The binder covers a surface of ubiquitinyl hydrolase 1 from Galdieria that runs from a helix, across several strands, to a tryptophan-rich loop. All structures and outcomes here are computed, and none is measured in an assay.

Target: MVYHETQKFQYCAIHAVNALLGYAAFTVQDFEQVAKQLGKETGYVGQPYRSLLGLGDYDVNVIGRILQCKGLEIEWQDKRVTPQLERFHEPHIVGLLINVYIRRWWRFWGSSRHWSTIKLIQDKYYWLDSFNQSPIVWTEPCCVEHYLQQLLLQDGELLWIKQIEQDRSLHSCNRWV

Starting binder, a 78-residue minibinder: DEEFVKEFKELLEEMQKSGGKDFEKFREEFSDIYYRLIDIAQKTNSPPAYDLVFDFYMFLPSFDEYYEEYEEEEKLNQ

Structure prediction before any mutation:
């Protein structure tokens, strides 16, 4: 089942993570709590957790900590290596988080980063972005490959989200099934 | 498609002349261009059409960012 959130008032990172997980797993309060905790751990003073304009760009460390609550970890895509769509089929891969620059047409300085999700569901690639009214569906893998290559060329980031596998010998845990 | 680029640029110029007034109207018109282009890209599976979709996509969220800045300025000028 495809889950898509369209709220522009919340940070896009929250919507991207929930789309990846397939349900409303986390709230703004959950992200704010994690951001506060990270601030305490690092001695950070003053944490702007949301952009002034509501586009929201949580620090990737906040996203990483949030994902760990679900037994997930981040693997950065090497920008020098062509992304392989075969990775979406790997059993431990949940999906892909993407980060892009948002260009401002009214001034040349200052930019923001925007988060969204690409997920393979029943042999179709879904682009799940909270600014789109509905999911965008790709039926041709070459279009997805092309988009990911262009994103990396434009200084975007690809984050493979995968299940942490190291506990399987101690836990044939049904929590993941 | 060159027609979509021309339509987009003309609308952007019109919005800039208005100084940000009628933001909701412009946002709807830009969204219309964007979704029409998405529909064509999906039907044709055309990488060049998707390139244009992604160019507009990387631009579109900035409208909400611009509107919030505009509203903040209006409140301060009250």
């Amino acid at each position: 089942m495809v889950y898509h959130e369209t709220q522009k008032f919340q940070y896009c990172a929250i919507h991207a993570v929930n789309a990846l997980l397939g349900y409303a797993a986390f709230t703004v309060q959950d992200f704010e709590q994690v951001a506060k905790q990270l601030g305490k751990e690092t001695g950070y003073v003053g944490q702007p957790y949301r952009s002034l304009l509501g586009l929201g760009d949580y620090d990737v460390n906040v996203i990483g900590r949030i994902l760990q609550c679900k037994g997930l970890e981040i693997e950065w895509q090497d920008k020098r290596v062509t992304p392989q769509l075969e990775r979406f089929h790997e059993p431990h891969i949940v999906g892909l988080l993407i980060n892009v620059y948002i260009r401002r047409w009214w001034r040349f300085w200052g930019s923001s980063r925007h988060w969204s999700t690409i997920k393979l569901i029943q042999d179709k690639y879904y682009w799940l972005d909270s600014f789109n009214q509905s999911p965008i569906v790709w039926t041709e893998p070459c279009c997805v490959e092309h988009y990911l290559q262009q994103l990396l060329l434009q200084d975007g980031e690809l984050l493979w989200i995968k299940q942490i596998e190291q506990d399987r010998s101690l836990h044939s845990c049904n929590r993941w099934v | 498609d060159e027609e979509f680029v021309k339509e987009f640029k003309e609308l952007l110029e019109e919005m800039q002349k208005s100084g940000g007034k009628d933001f909701e109207k412009f946002r709807e018109e830009f969204s219309d261009i964007y979704y029409r282009l998405i529909d064509i890209a999906q039907k044709t599976n055309s990488p060049p059409a998707y390139d244009l979709v992604f160019d507009f996509y990387m631009f579109l969220p900035s409208f909400d960012e611009y509107y919030e800045e505009y509203e903040e300025e209006e409140k301060l000028n009250q």

Every mutation is in the binder. Each trial is compared with the reference, the best design so far, and its mutations are kept only if it becomes the new reference.

## Trial 1

Q: Estimate whether N to R at position 45, with D to M at position 64, improves, impairs, or maintains binding.

A: Likely maintains, so the reference stays. In a binder loop, R45 turns a contact with target E140 into a salt bridge. In helix 3, M64 rests against target F131, which D64 only grazes. However, the binder moves, and its Y34 and Y35 lose hydrogen bonds to target N132 and Q133, perhaps offsetting the gains.

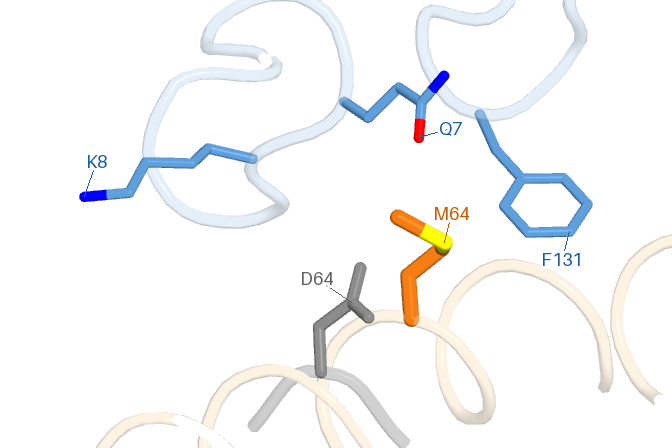
D to M at position 64 near target K8 and F131, with the old side chain gray, the new one orange and target residues blue. Throughout, dashed lines are the polar contacts of just the one model drawn; only those that persist from model to model count as bonds in the text.

## Trial 2

Q: Would you kindly say whether E to R at position 68, with E to D at position 69, is predicted to improve on the reference?

A: No, roughly equal, and neither is kept. Position 68 in helix 3 only brushes the target with either residue. The shorter D69 gives up some packing but keeps the hydrogen bond to target W106 and the salt bridge with R107, suggesting that either acid can serve.

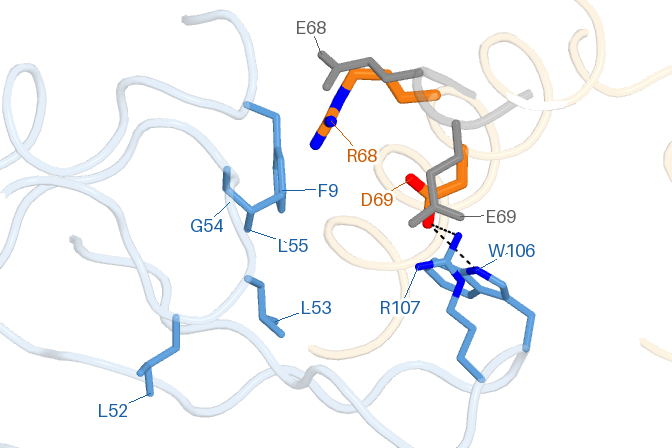
E to R at position 68 and E to D at position 69, near target F9, L53, W106 and R107.

## Trial 3

Q: What happens to affinity when D to N at position 51 and F to R at position 59 are introduced?

A: Predicted affinity falls, and the reference stays. In its helix 3, D51 hydrogen-bonds to target H146 and F59 lies against target W105. Removing the charge from one or adding it to the other could hurt, but the variant cannot be placed reliably and the effects cannot be separated.

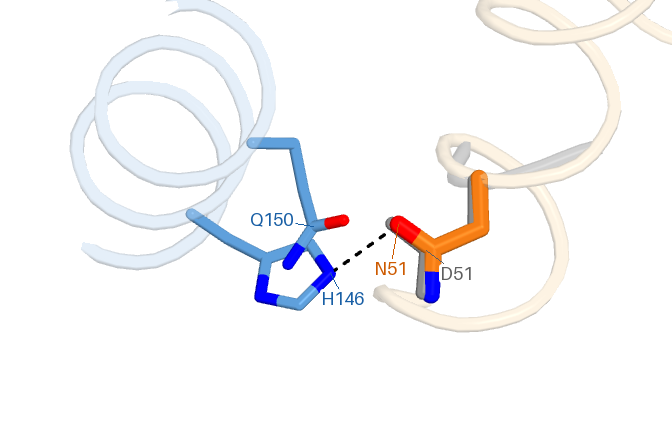
D to N at position 51, near target H146 and Q150.

## Trial 4

Q: M to F at position 15, plus Y to F at position 50: good idea or bad idea for binding?

A: Good idea: predicted affinity rises, making this the new reference. F15 in helix 1 still touches target W105, and F50 in helix 3 still meets target W138 and C143. Phenylalanine plausibly suits these nonpolar neighbors, but with the same partners and some losses at binder F59 and S62, the contacts do not explain the gain.

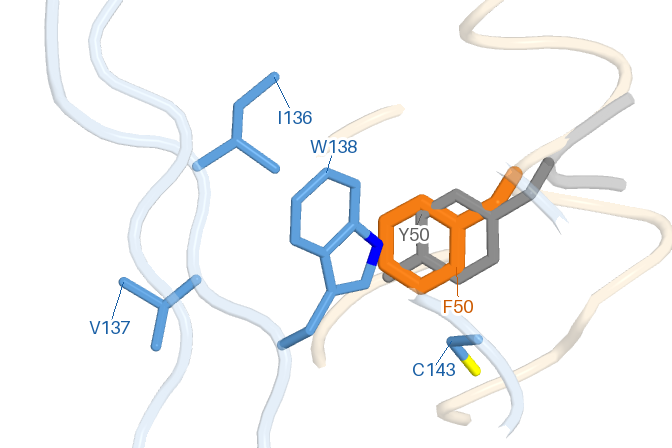
Y to F at position 50, beside target W138 and C143.

## Trial 5

Q: Estimate whether Y to D at position 34, with N to V at position 45, improves, impairs, or maintains binding.

A: Likely impairs, severely, so both are dropped. In the reference, Y34 in helix 2 lies against target N132 and hydrogen-bonds to it, while N45 bonds to target T139. Aspartate lacks the ring's reach and valine has no polar group. Either could matter, as the variant has no dependable bound position.

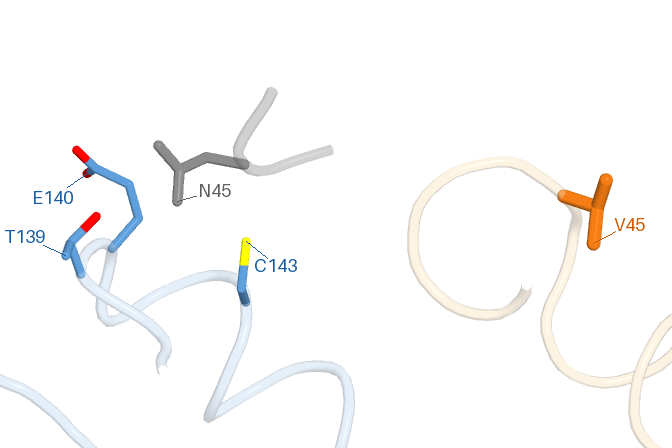
N to V at position 45, with the variant overlaid on the earlier design's pose, near target T139 and E140.

## Trial 6

Q: Is F to R at position 63, with Y to F at position 66, predicted to improve on the reference?

A: No, roughly equal, and the reference stays. In helix 3, F63 skims target W105 and Y66 leans on W105 and W106. Neither replacement keeps a lasting contact, but the binder repositions and its L12 and F26 reach W105, which may compensate.

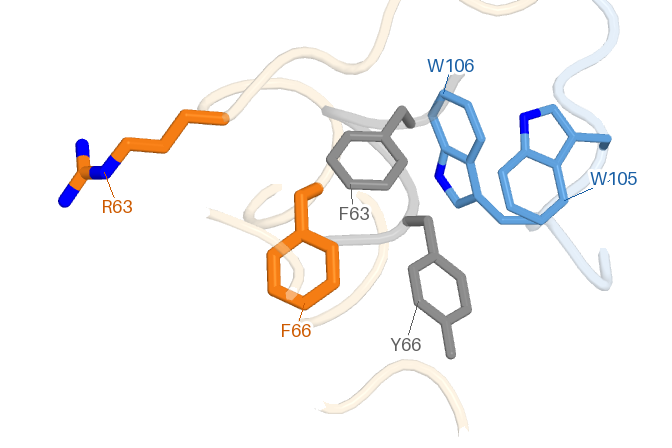
F to R at position 63 and Y to F at position 66, near target W105 and W106.

## Trial 7

Q: What happens to affinity when N to Q at position 45 is introduced?

A: Predicted affinity rises, and Q45 enters the reference. N45 bonds to target T139 and touches E140. Q45 keeps both interactions, adds hydrogen bonds to the backbone of V137, T139 and E140, and nestles against W138. The extra methylene apparently brings the amide within reach of the target loop's backbone.

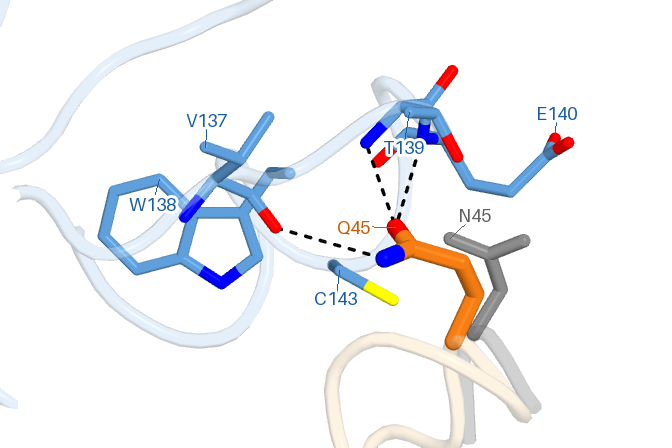
N to Q at position 45, beside target V137, W138, T139 and E140.

## Trial 8

Q: Q to Y at position 45, plus Y to H at position 66: good idea or bad idea for binding?

A: Bad idea: predicted binding drops sharply, and both are discarded. No trustworthy complex emerges. Bulky tyrosine may not reproduce the bonds Q45 makes around target T139, and histidine offers target W106 a smaller, more polar ring than Y66 does. Their shares of the loss are unknown.

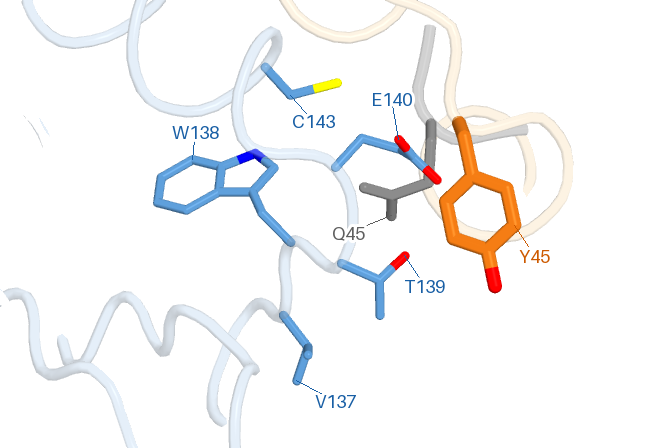
Q to Y at position 45, near target V137, T139 and E140.

## Trial 9

Q: Estimate whether Q to L at position 42, with F to H at position 50, improves, impairs, or maintains binding.

A: Likely impairs, by a wide margin, so the reference stands. Q42 in helix 2 touches target I136 and bonds to the V137 backbone, a bond leucine's side chain cannot make. H50 brings polarity where F50 meets target W138 and C143. Both are plausible costs, though the variant's placement is too uncertain to tell.

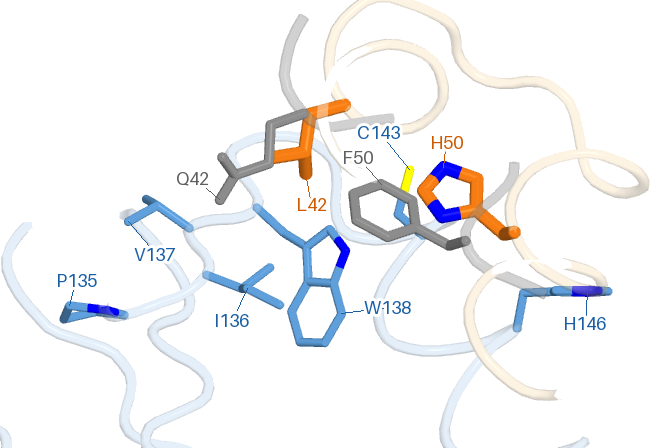
Q to L at position 42 and F to H at position 50, near target I136, V137, W138 and C143.

## Trial 10

Q: Would you kindly say whether Q to K at position 42 is predicted to improve on the reference?

A: No, a step backward, and Q42 stays. K42 bonds to the backbone of target P135 but gives up both I136 and V137. Glutamine's neutral amide, which can donate and accept hydrogen bonds, seems to fit this strand better than a long, charged donor.

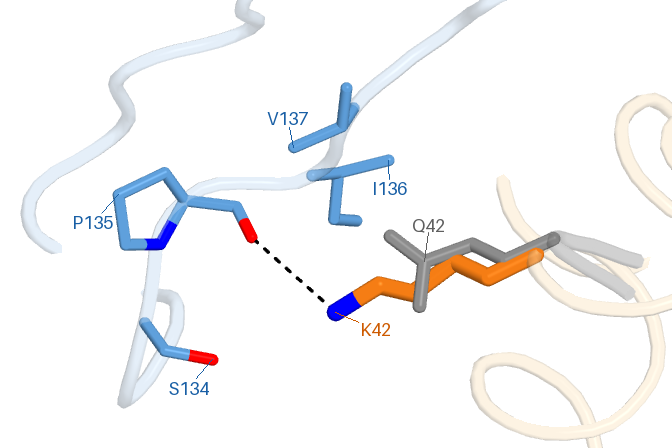
Q to K at position 42, near target P135, I136 and V137.

## Trial 11

Q: What happens to affinity when Q to K at position 42 comes with Y to Q at position 67?

A: Predicted affinity falls, so neither is kept. K42 now only grazes target P135 and V137, and binder F54 loses target V100. Position 67 in helix 3 holds no stable target contact with either residue. Since K42 is unfavorable alone, it is the likelier cause.

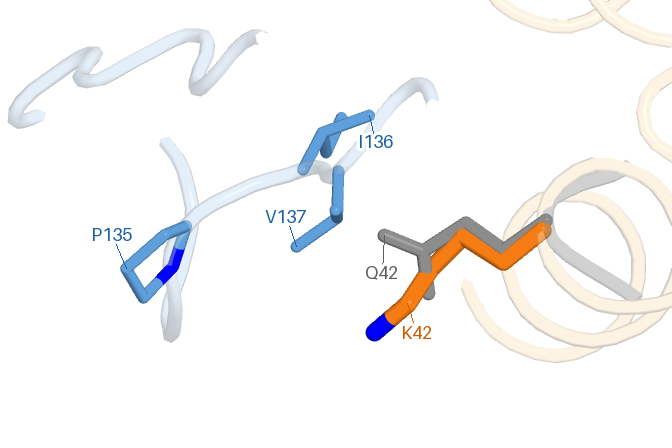
Q to K at position 42, alongside target P135, I136 and V137.

## Trial 12

Q: Q to H at position 45, plus P to M at position 61: good idea or bad idea for binding?

A: Good idea: predicted affinity rises, and both enter the reference. H45 keeps a hydrogen bond to target T139 but loses the backbone bonds. In helix 3, P61 touches target F9 and F131, while the longer, flexible M61 also reaches I102 and H114. Replacing proline may steady the helix too. These gains could outweigh the lost bonds, though methionine is not tested alone.

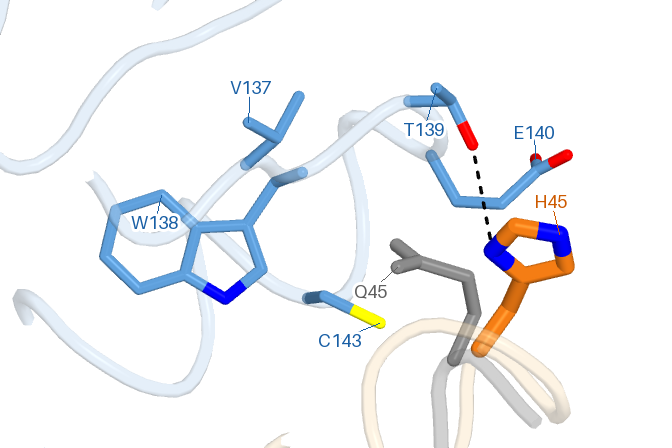
Q to H at position 45, beside target T139 and E140.

## Trial 13

Q: Estimate whether Y to A at position 34 improves, impairs, or maintains binding.

A: Likely impairs, heavily, so Y34 stays. Alanine loses both the packing and the hydrogen bond with target N132. The binder shifts, its Y35 leaving target Q133 and its Q42 no longer resting on I136, and new contacts elsewhere do not make up for it. The tyrosine appears to anchor helix 2.

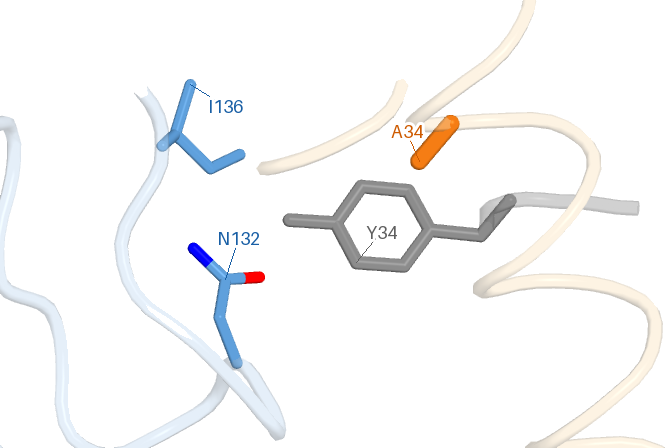
Y to A at position 34, near target N132 and I136.

## Trial 14

Q: Is Y to F at position 66, with L to A at position 76, predicted to improve on the reference?

A: No, roughly equal, and the reference is unchanged. F66 lies against target W105 and W106 as Y66 does, suggesting that the hydroxyl is dispensable. Position 76, late in helix 3, has no persistent target contact before or after.

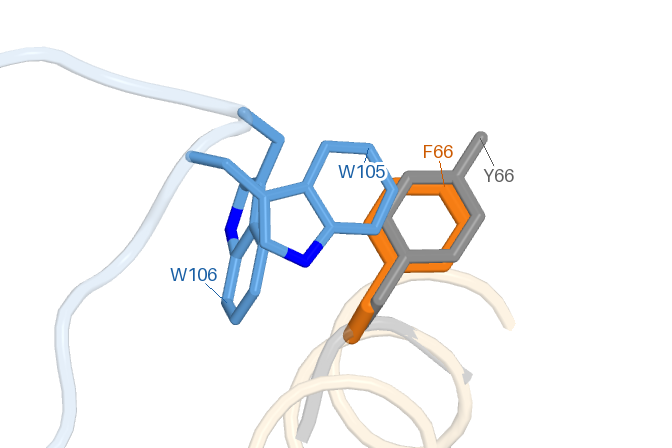
Y to F at position 66, beside target W105 and W106.

## Trial 15

Q: What happens to affinity when H to Q at position 45 and S to A at position 62 are introduced?

A: Predicted affinity rises, and both are kept. Q45 restores the backbone bonds to target V137, T139 and E140 that H45 lacks. In helix 3, A62 trades serine's hydrogen bond to target W105 for nonpolar contact, and binder F59 and F63 also settle against that ring. Either mutation, or both, may bring the gain.

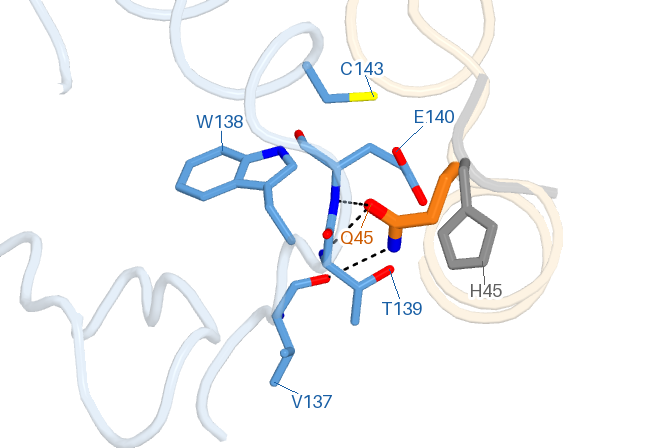
H to Q at position 45, beside target V137, W138, T139 and E140.

## What the target wants

The best design overall comes from trial 15, with a confidently modelled interface and predicted binding far better than at the start. It carries M to F at position 15, N to Q at position 45, Y to F at position 50, P to M at position 61 and S to A at position 62.

Final binder: DEEFVKEFKELLEEFQKSGGKDFEKFREEFSDIYYRLIDIAQKTQSPPAFDLVFDFYMFLMAFDEYYEEYEEEEKLNQ

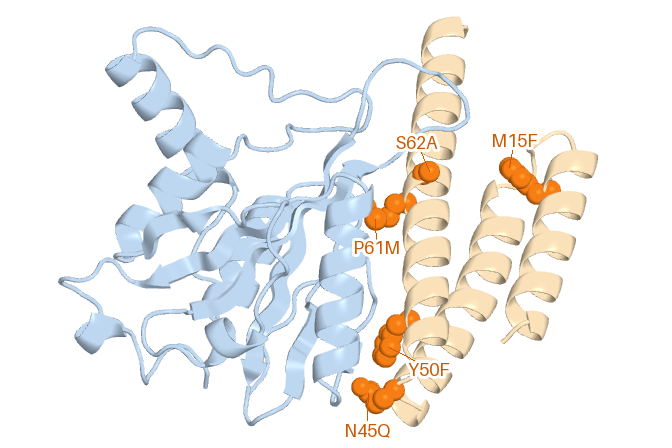
The whole final complex, with the target pale blue, the binder pale orange and side chains that differ from the start as orange spheres.

Along target N132 to E140, the predictions favor neutral hydrogen-bonding side chains with enough reach: binder Y34, Q42 and Q45. Single mutations give these the firmest support.

Along helix 3, they favor nonpolar side chains: F50 against target W138 and C143, M61 among F9, I102, H114 and F131, and F59, A62 and an aromatic residue at 66 by the tryptophan loop. This evidence comes from paired mutations. Untested binder Y57 lies against target V100 and W127 and bonds to D129. Acidic binder residues complete the interface, with D51 at target H146, E65 at R104, and E69 or D69 at R107.

The predictions argue against alanine at binder position 34 and lysine at 42. They also disfavor the pairs N51 with R59, D34 with V45, Y45 with H66, and L42 with H50, without showing how much each member is responsible.